# Substitutions in a minibinder against a Flavobacteriales acid protease

The target was an acid protease from Flavobacteriales.

Target sequence: MSLSIYEQDPFIIKCSILKTKHLTCKISINGVEGLFLVDSGASNSCIEIESEKKFKLDKYKKSYSASGAAKEKFDVLKSKKVEISHEKIVVEKLNFLLIDMKPINTAINESESIIVDGILGADFLVKKKVVLDYKKLTMTF

Starting binder sequence: QMSSEEKMSELKELLERGALEFEFVESEGKGAIFKAKDLETNEEYELTASEYFELFSAFLSLFQ

Computed backbone of the complex, before any changes:
């Protein structure tokens, strides 16, 4: 009798690489496809604050503050739990920071003509034990 | 003159103690301008897009 029946085929998500050397990938948020920048240097994932309606987000009403006191330059909110899916399979649930992504999109659009909807950070990458393959340009978990 | 790495290390320390503002401004004909301000000295810094991205990423790590 096998006691280990929880092995599953990994999810393999194809990515593109930017001149900033960040990977981008498509994932779905509450069933709606978005383009996300992958950044292990960001501990918290975020979504464009103006995309609340697009991704059917629910949010806490209170402004969310950084530890050490970000002194008011950013309007940052926090989503309630959001379903992340790939090929219609829910792979994780996560809270996202809601923040203006225009500066990031402006920064990457100096050499690219894409718009990202957010950033997948270490909260997702560590939790799912993601492998980033820069040779195949894939995110696997 | 500080290297970009030394500059960013100091700006990140300011950010972590809540003493840095950073922002971008779009200017017609000039494109985006990325700035940081040291709130302890009122000194201002112009940032490259890559430096701004690095500060933004560090900022996202300050939330619990």
């Amino acid at each position: 009798m096998s006691l280990s029946i929880y092995e599953q085929d990994p999810f393999i998500i194809k990515c593109s690489i930017l001149k900033t050397k960040h990977l981008t990938c498509k994932i779905s948020i509450n069933g709606v496809e978005g383009l996300f920048l992958v950044d292990s240097g960001a501990s918290n994932s975020c979504i464009e604050i103006e995309s609340e309606k697009k991704f059917k987000l629910d949010k806490y009403k209170k402004s969310y503050s950084a530890s050490g006191a970000a002194k008011e330059k950013f309007d940052v909110l926090k989503s309630k739990k959001v379903e992340i899916s790939h090929e219609k399979i829910v792979v994780e649930k996560l809270n996202f920071l809601l923040i203006d992504m225009k500066p990031i999109n402006t920064a990457i659009n100096e050499s690219e003509s894409i718009i990202v909807d957010g950033i997948l950070g270490a909260d997702f990458l560590v939790k799912k034990k993601v492998v980033l393959d820069y040779k195949k340009l894939t995110m696997t978990f | 003159q500080m290297s970009s790495e030394e500059k960013m290390s100091e700006l990140k320390e300011l950010l972590e103690r809540g003493a840095l503002e950073f922002e971008f401004v779009e200017s017609e004909g000039k494109g985006a301008i990325f700035k940081a301000k040291d709130l302890e000295t009122n000194e201002e810094y112009e940032l490259t897009a890559s430096e701004y991205f690095e500060l933004f990423s560090a900022f996202l790590s300050l939330f619990q």

All structures and outcomes described here are computed predictions, and none was checked by experiment.

## Step 1: E26K+L62N

In the binder's first strand, E26 formed a salt bridge with target K102. In its second helix, L62 lay against target A66 and hydrogen-bonded through its backbone to target S67. The variant ranked lower than the starting design. K26 found no lasting partner, while N62 kept the A66 contact and the backbone pairing with S67. Replacing an attraction with like charges was a plausible cost, though neither substitution was tried alone.

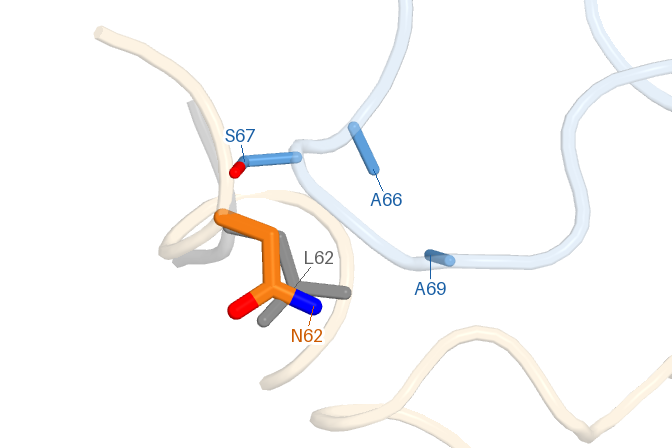
L62N near target A66, S67 and A69, with the old side chain gray, the new one orange and target residues blue. Throughout, dashed lines are the polar contacts of just the one model drawn; the text follows the consensus of the predictions, so the two can differ.

## Step 2: F63I+Q64L

In the binder's tail, F63 nestled among target Y64, S65, A66, V76 and L97, its backbone bonding to target N44. The backbone of binder Q64 bonded to target Y64. This pair ranked below the starting design. I63 retained only V76 and L97, and L64 traded its hydrogen bond for packing against target Y64, K78 and L97. Isoleucine probably filled less of the space that the ring had occupied.

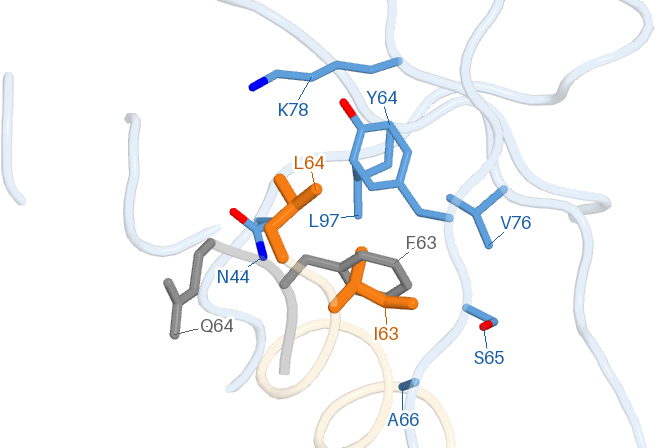
F63I+Q64L with target N44, Y64, S65, A66, V76, K78 and L97.

## Step 3: R17Q+L60V

Binder R17, in the first helix, had no stable target contact. L60, in the second, touched target A42 and C46. The result was a lower rank than the starting design. Q17 stayed unengaged, and V60 kept A42 and a backbone bond to target N44 but lost C46, suggesting that valine was too short.

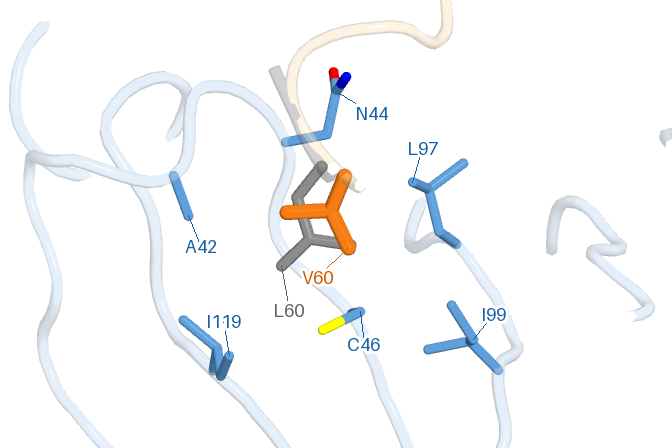
L60V among target A42, N44, C46, L97, I99 and I119.

## Step 4: A32G+S50L

Binder A32, in the second strand, grazed target T106, and S50, in the second helix, had no regular partner. The variant ranked higher and became the best design so far. G32 made no lasting contact, and L50 only brushed target H22. Elsewhere, binder G18 gained a backbone bond to target A69 and binder E23 packed against target K73, while binder L62 loosened from target A66 and S67. A small shift in seating may have helped, since the new residues' own contacts explained little.

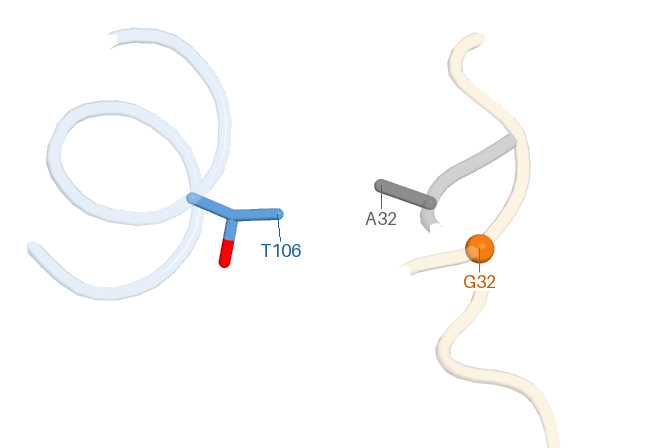
A32G beside target T106.

## Step 5: A49L+L62V

In the binder's second helix, A49 rested on target A107, and L62 now only skimmed target A66 and S67. Together the substitutions ranked lower than the best design so far. L49 still met A107 and V62 touched A66, but binder F34 lost target P103 and binder F56 lost target F74. Extra bulk at 49, or a β-branched residue in the helix, may have disturbed the packing.

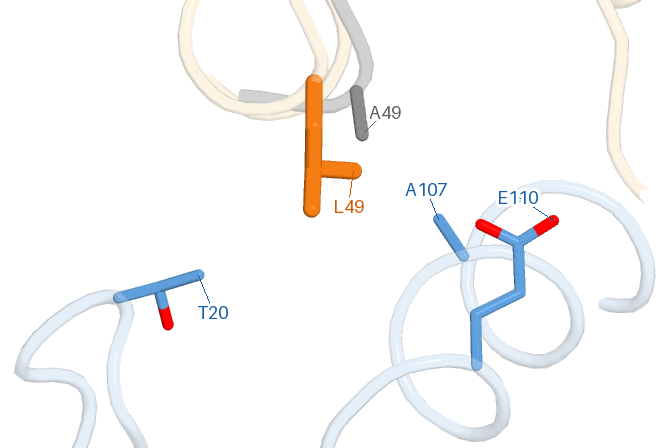
A49L with target T20, A107 and E110.

## Step 6: G31Y+L62F

Binder G31, in the second strand, was in marginal contact with target T106, as L62 was with target A66 and S67. This design also ranked lower. Y31 just reached target E110, and F62 made backbone bonds to S67, but the bond from binder G18 to target A69 disappeared. Neither ring found steady packing, so their bulk apparently offered little.

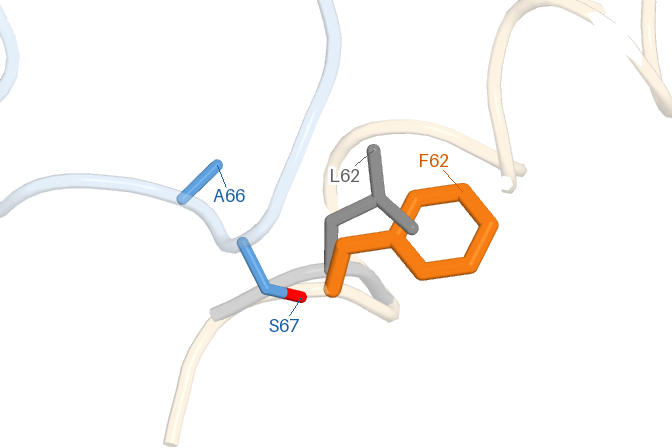
L62F next to target A66 and S67.

## Step 7: E21Q+F24M

In the binder's first strand, E21 touched target A69 and formed a salt bridge with target K73, while F24 lay on target P103 and T106. The rank was essentially unchanged, and the pair was not kept. Q21 only grazed K73, whereas M24 held both of the ring's partners and added target K102. Either both positions were tolerant, or a gain offset a loss.

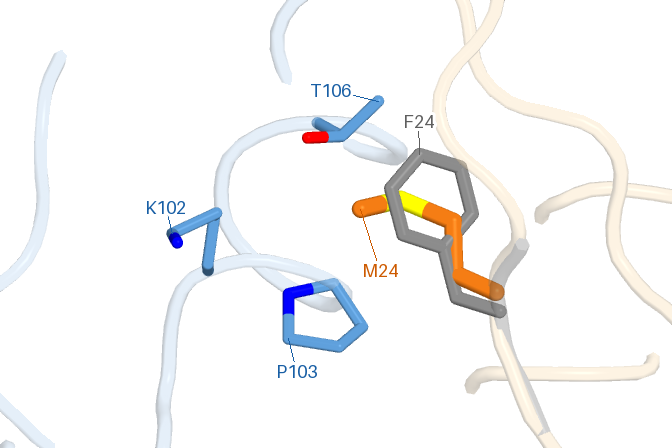
F24M with target K102, P103 and T106.

## Step 8: S61A+F63H

Binder S61, late in the second helix, hydrogen-bonded to target G41 and S43, and F63 occupied the site lined by target Y64, A66, V76 and L97. The variant ranked far lower. No binding arrangement could be predicted reliably, leaving its contacts unknown. Alanine lacks serine's hydroxyl and histidine is more polar than phenylalanine, so neighbouring anchors may have weakened together.

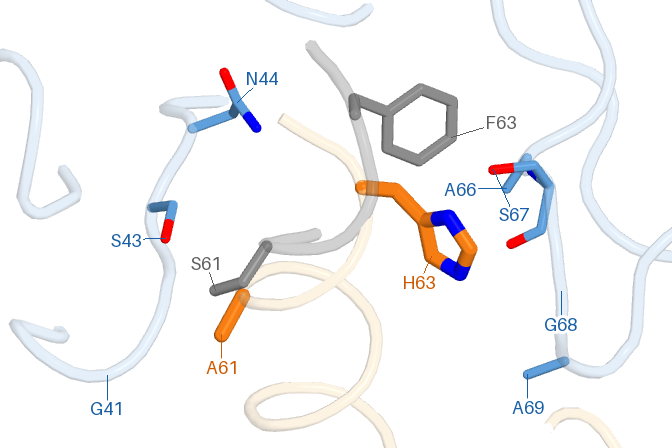
S61A+F63H with target G41, S43, N44 and A66 through A69.

## Step 9: L15Y+F59Y

L15, in the binder's first helix, lightly touched target A70. F59, in the second, sat against target A70, K71, F74 and I99. With both tyrosines, the design ranked much lower. Y15 met target A69 and A70, and Y59 met target A66, E72, F74 and I99, but binder F22 and F56 both lost F74. The larger, more polar side chains may have disrupted this aromatic cluster.

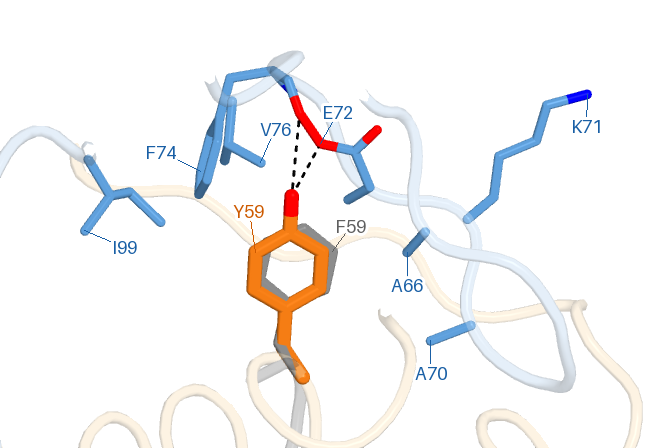
F59Y among target A66, A70, K71, E72, F74, V76 and I99.

## Step 10: F53L+F59I

Binder F53, in the second helix, covered target H22, L37 and I104, while F59 spanned target A70, K71, F74 and I99. Replacing both rings lowered the rank. L53 touched target I104 and A107, and I59 kept only F74. Binder E23 also lost its salt bridge to target K73. The shorter side chains probably lacked the reach for these surfaces.

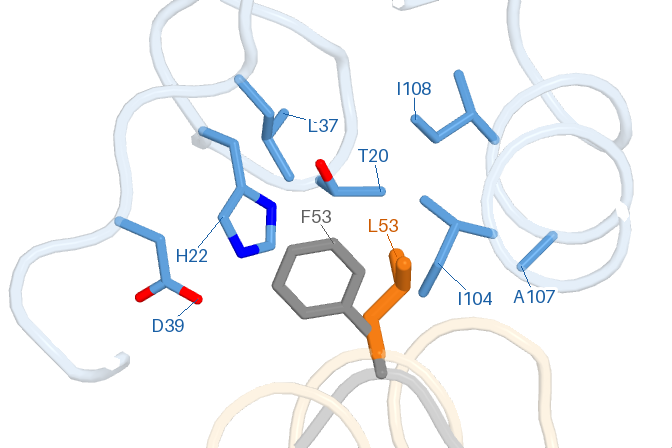
F53L with target T20, H22, L37, D39, I104, A107 and I108.

## Step 11: A49G+F53M

Binder A49 sat on target A107, one helical turn from F53 and its target partners H22, L37 and I104. This combination ranked higher and was carried forward as the best design so far. G49 only skimmed target A107 and E110. M53 gave up L37, kept H22 and I104, and added target A107 and I108. Binder L50 settled on target T20, and binder L62 regained its backbone pairing with target S67. Flexible methionine may have followed the target helix more closely, with glycine making room, but their contributions were not separated.

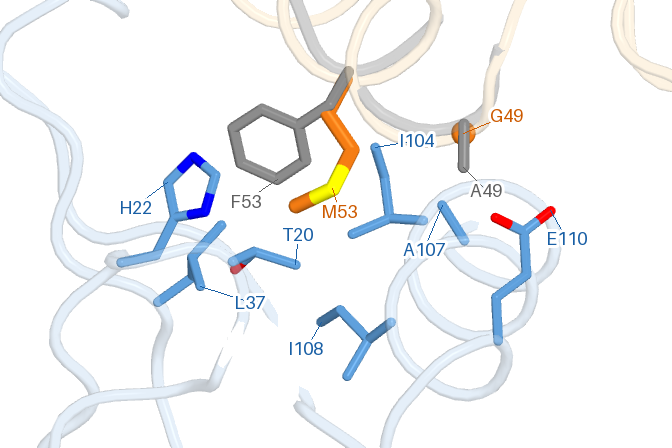
A49G+F53M with target T20, H22, L37, I104, A107, I108 and E110.

## Step 12: A19E+E40K

Binder A19 and E40 lay in loops without persistent target contacts. The variant ranked about level with the best design so far and was not adopted. Neither E19 nor K40 engaged the target, which likely explained why the altered charges mattered little.

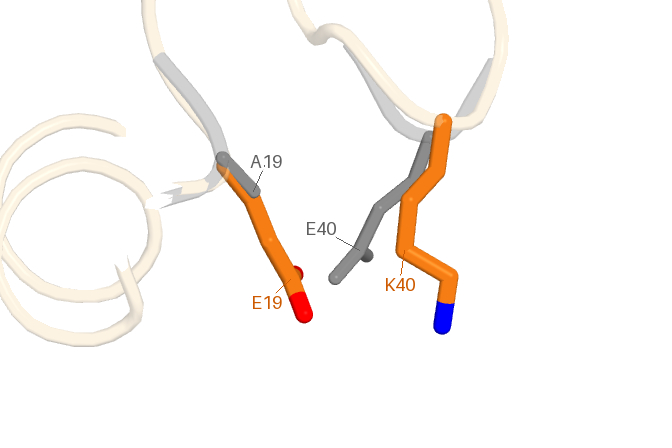
A19E+E40K, with no target residue near enough to be drawn.

## Step 13: S61V+F63L

Binder S61 still bonded to target G41 and S43, and F63 still contacted target N44, Y64 through A66, V76 and L97. The rank fell sharply. V61 made only glancing contact with G41 and S43, and L63 retained just A66. The binder's first strand also changed partners, with E21 leaving target K73 and F22 leaving target F74. As in step 8, losing both the hydroxyl and the phenyl ring was the likely cause.

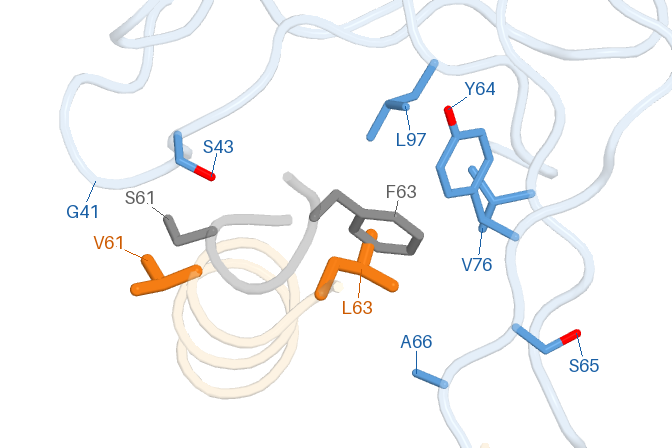
S61V+F63L with target G41, S43, Y64, S65, A66, V76 and L97.

## Step 14: F22Q+F63T

F22, in the binder's first strand, leaned on target F74, and binder F63 filled its site between target Y64, A66, V76 and L97. A lower rank followed. Q22 had no stable contact. T63 hydrogen-bonded to target N44 and touched A66 and L97, but missed target Y64, S65 and V76. The added polar bond apparently could not repay the lost aromatic packing.

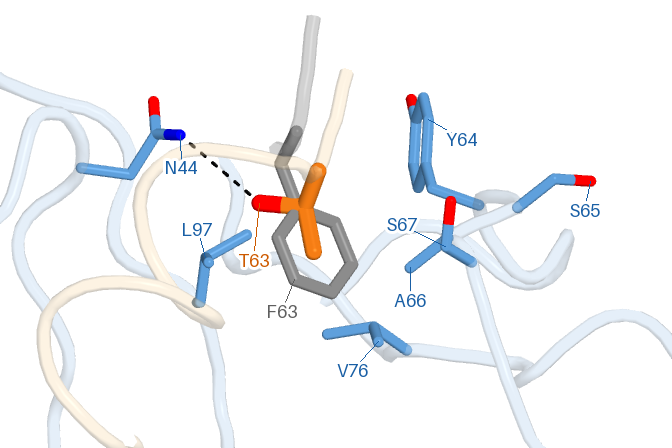
F63T with target N44, Y64 through S67, V76 and L97.

## Step 15: E16R+M53N

E16, in the binder's first helix, brushed target G68, and binder M53 lay across target H22, I104, A107 and I108. This variant ranked far below the best design so far. R16 only grazed target S67 and G68, and N53 held I104 alone. A short polar amide probably suited this largely hydrophobic patch poorly, although the charge reversal could have contributed.

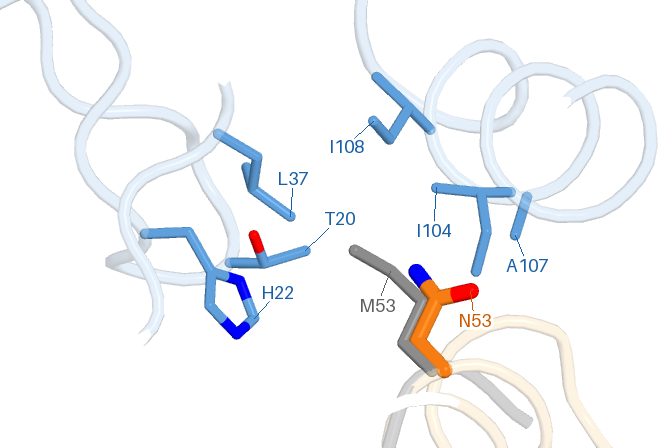
M53N among target T20, H22, L37, I104, A107 and I108.

## Step 16: R17K+Q64N

Binder R17 had no lasting partner, and the terminal Q64 bonded through its backbone to target Y64. The design ranked about the same, so neither substitution was retained. K17 remained free and binder N64 preserved the bond, as might be expected for conservative changes to side chains that did little at the interface.

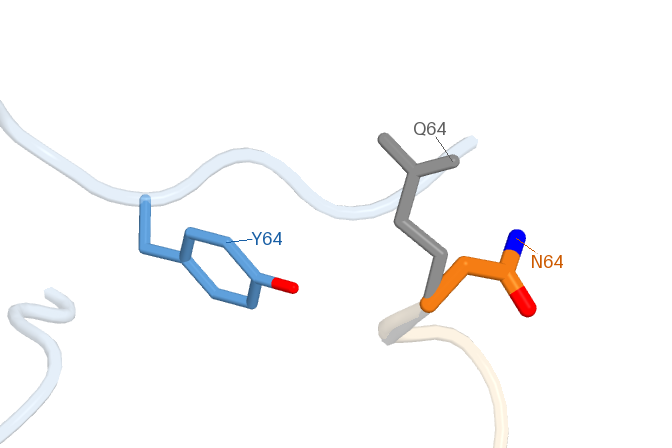
Q64N beside target Y64.

## The final design

The best design overall came from step 11 and carried A32G+A49G+S50L+F53M. It ranked far higher than the starting design, and its interface was predicted with confidence.

Final binder sequence: QMSSEEKMSELKELLERGALEFEFVESEGKGGIFKAKDLETNEEYELTGLEYMELFSAFLSLFQ

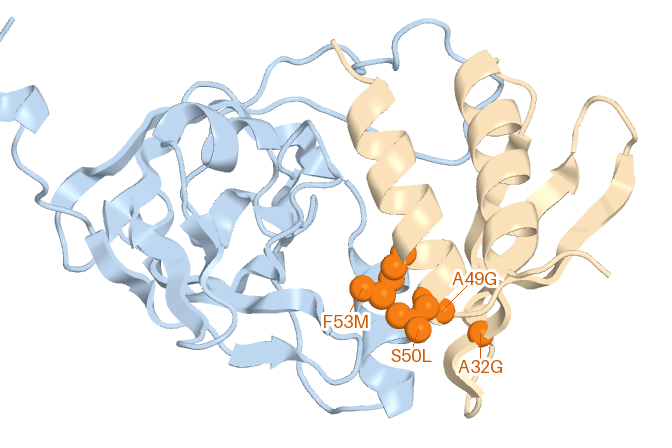
The whole final complex, with the target pale blue, the binder pale orange and side chains that differ from the start as orange spheres.

## What this target wants from a binder

The predictions favored an interface carried by the binder's second helix and tail. Position 53 suited a long hydrophobic side chain reaching target H22, I104, A107 and I108, with methionine doing best alongside G49, L50 and G32. Phenylalanines at binder 22, 56 and 59 gathered around target F74, binder L60 reached target C46, and binder F63 fitted between target Y64, A66, V76 and L97. Binder F24, F34 and Y52 covered the region around target P103.

Polar anchoring came from binder S57, bonded to target D39, G41 and A42, and binder S61, bonded to target G41 and S43. Binder E21 and E26 paired with target K73 and K102. Binder F34, Y52, F56 and S57 were never varied, so their importance rested on modelled contacts alone.

Because substitutions came in pairs, single-position preferences remained inferences. The predictions tolerated the changes tried at binder 19, 21, 24 and 40. They disfavored designs with lysine at 26, added bulk at 31 or 49, a shorter or polar residue at 53, valine at 60, or a replacement for F59, L62 or F63, especially when F63 and the S61 hydroxyl were lost together.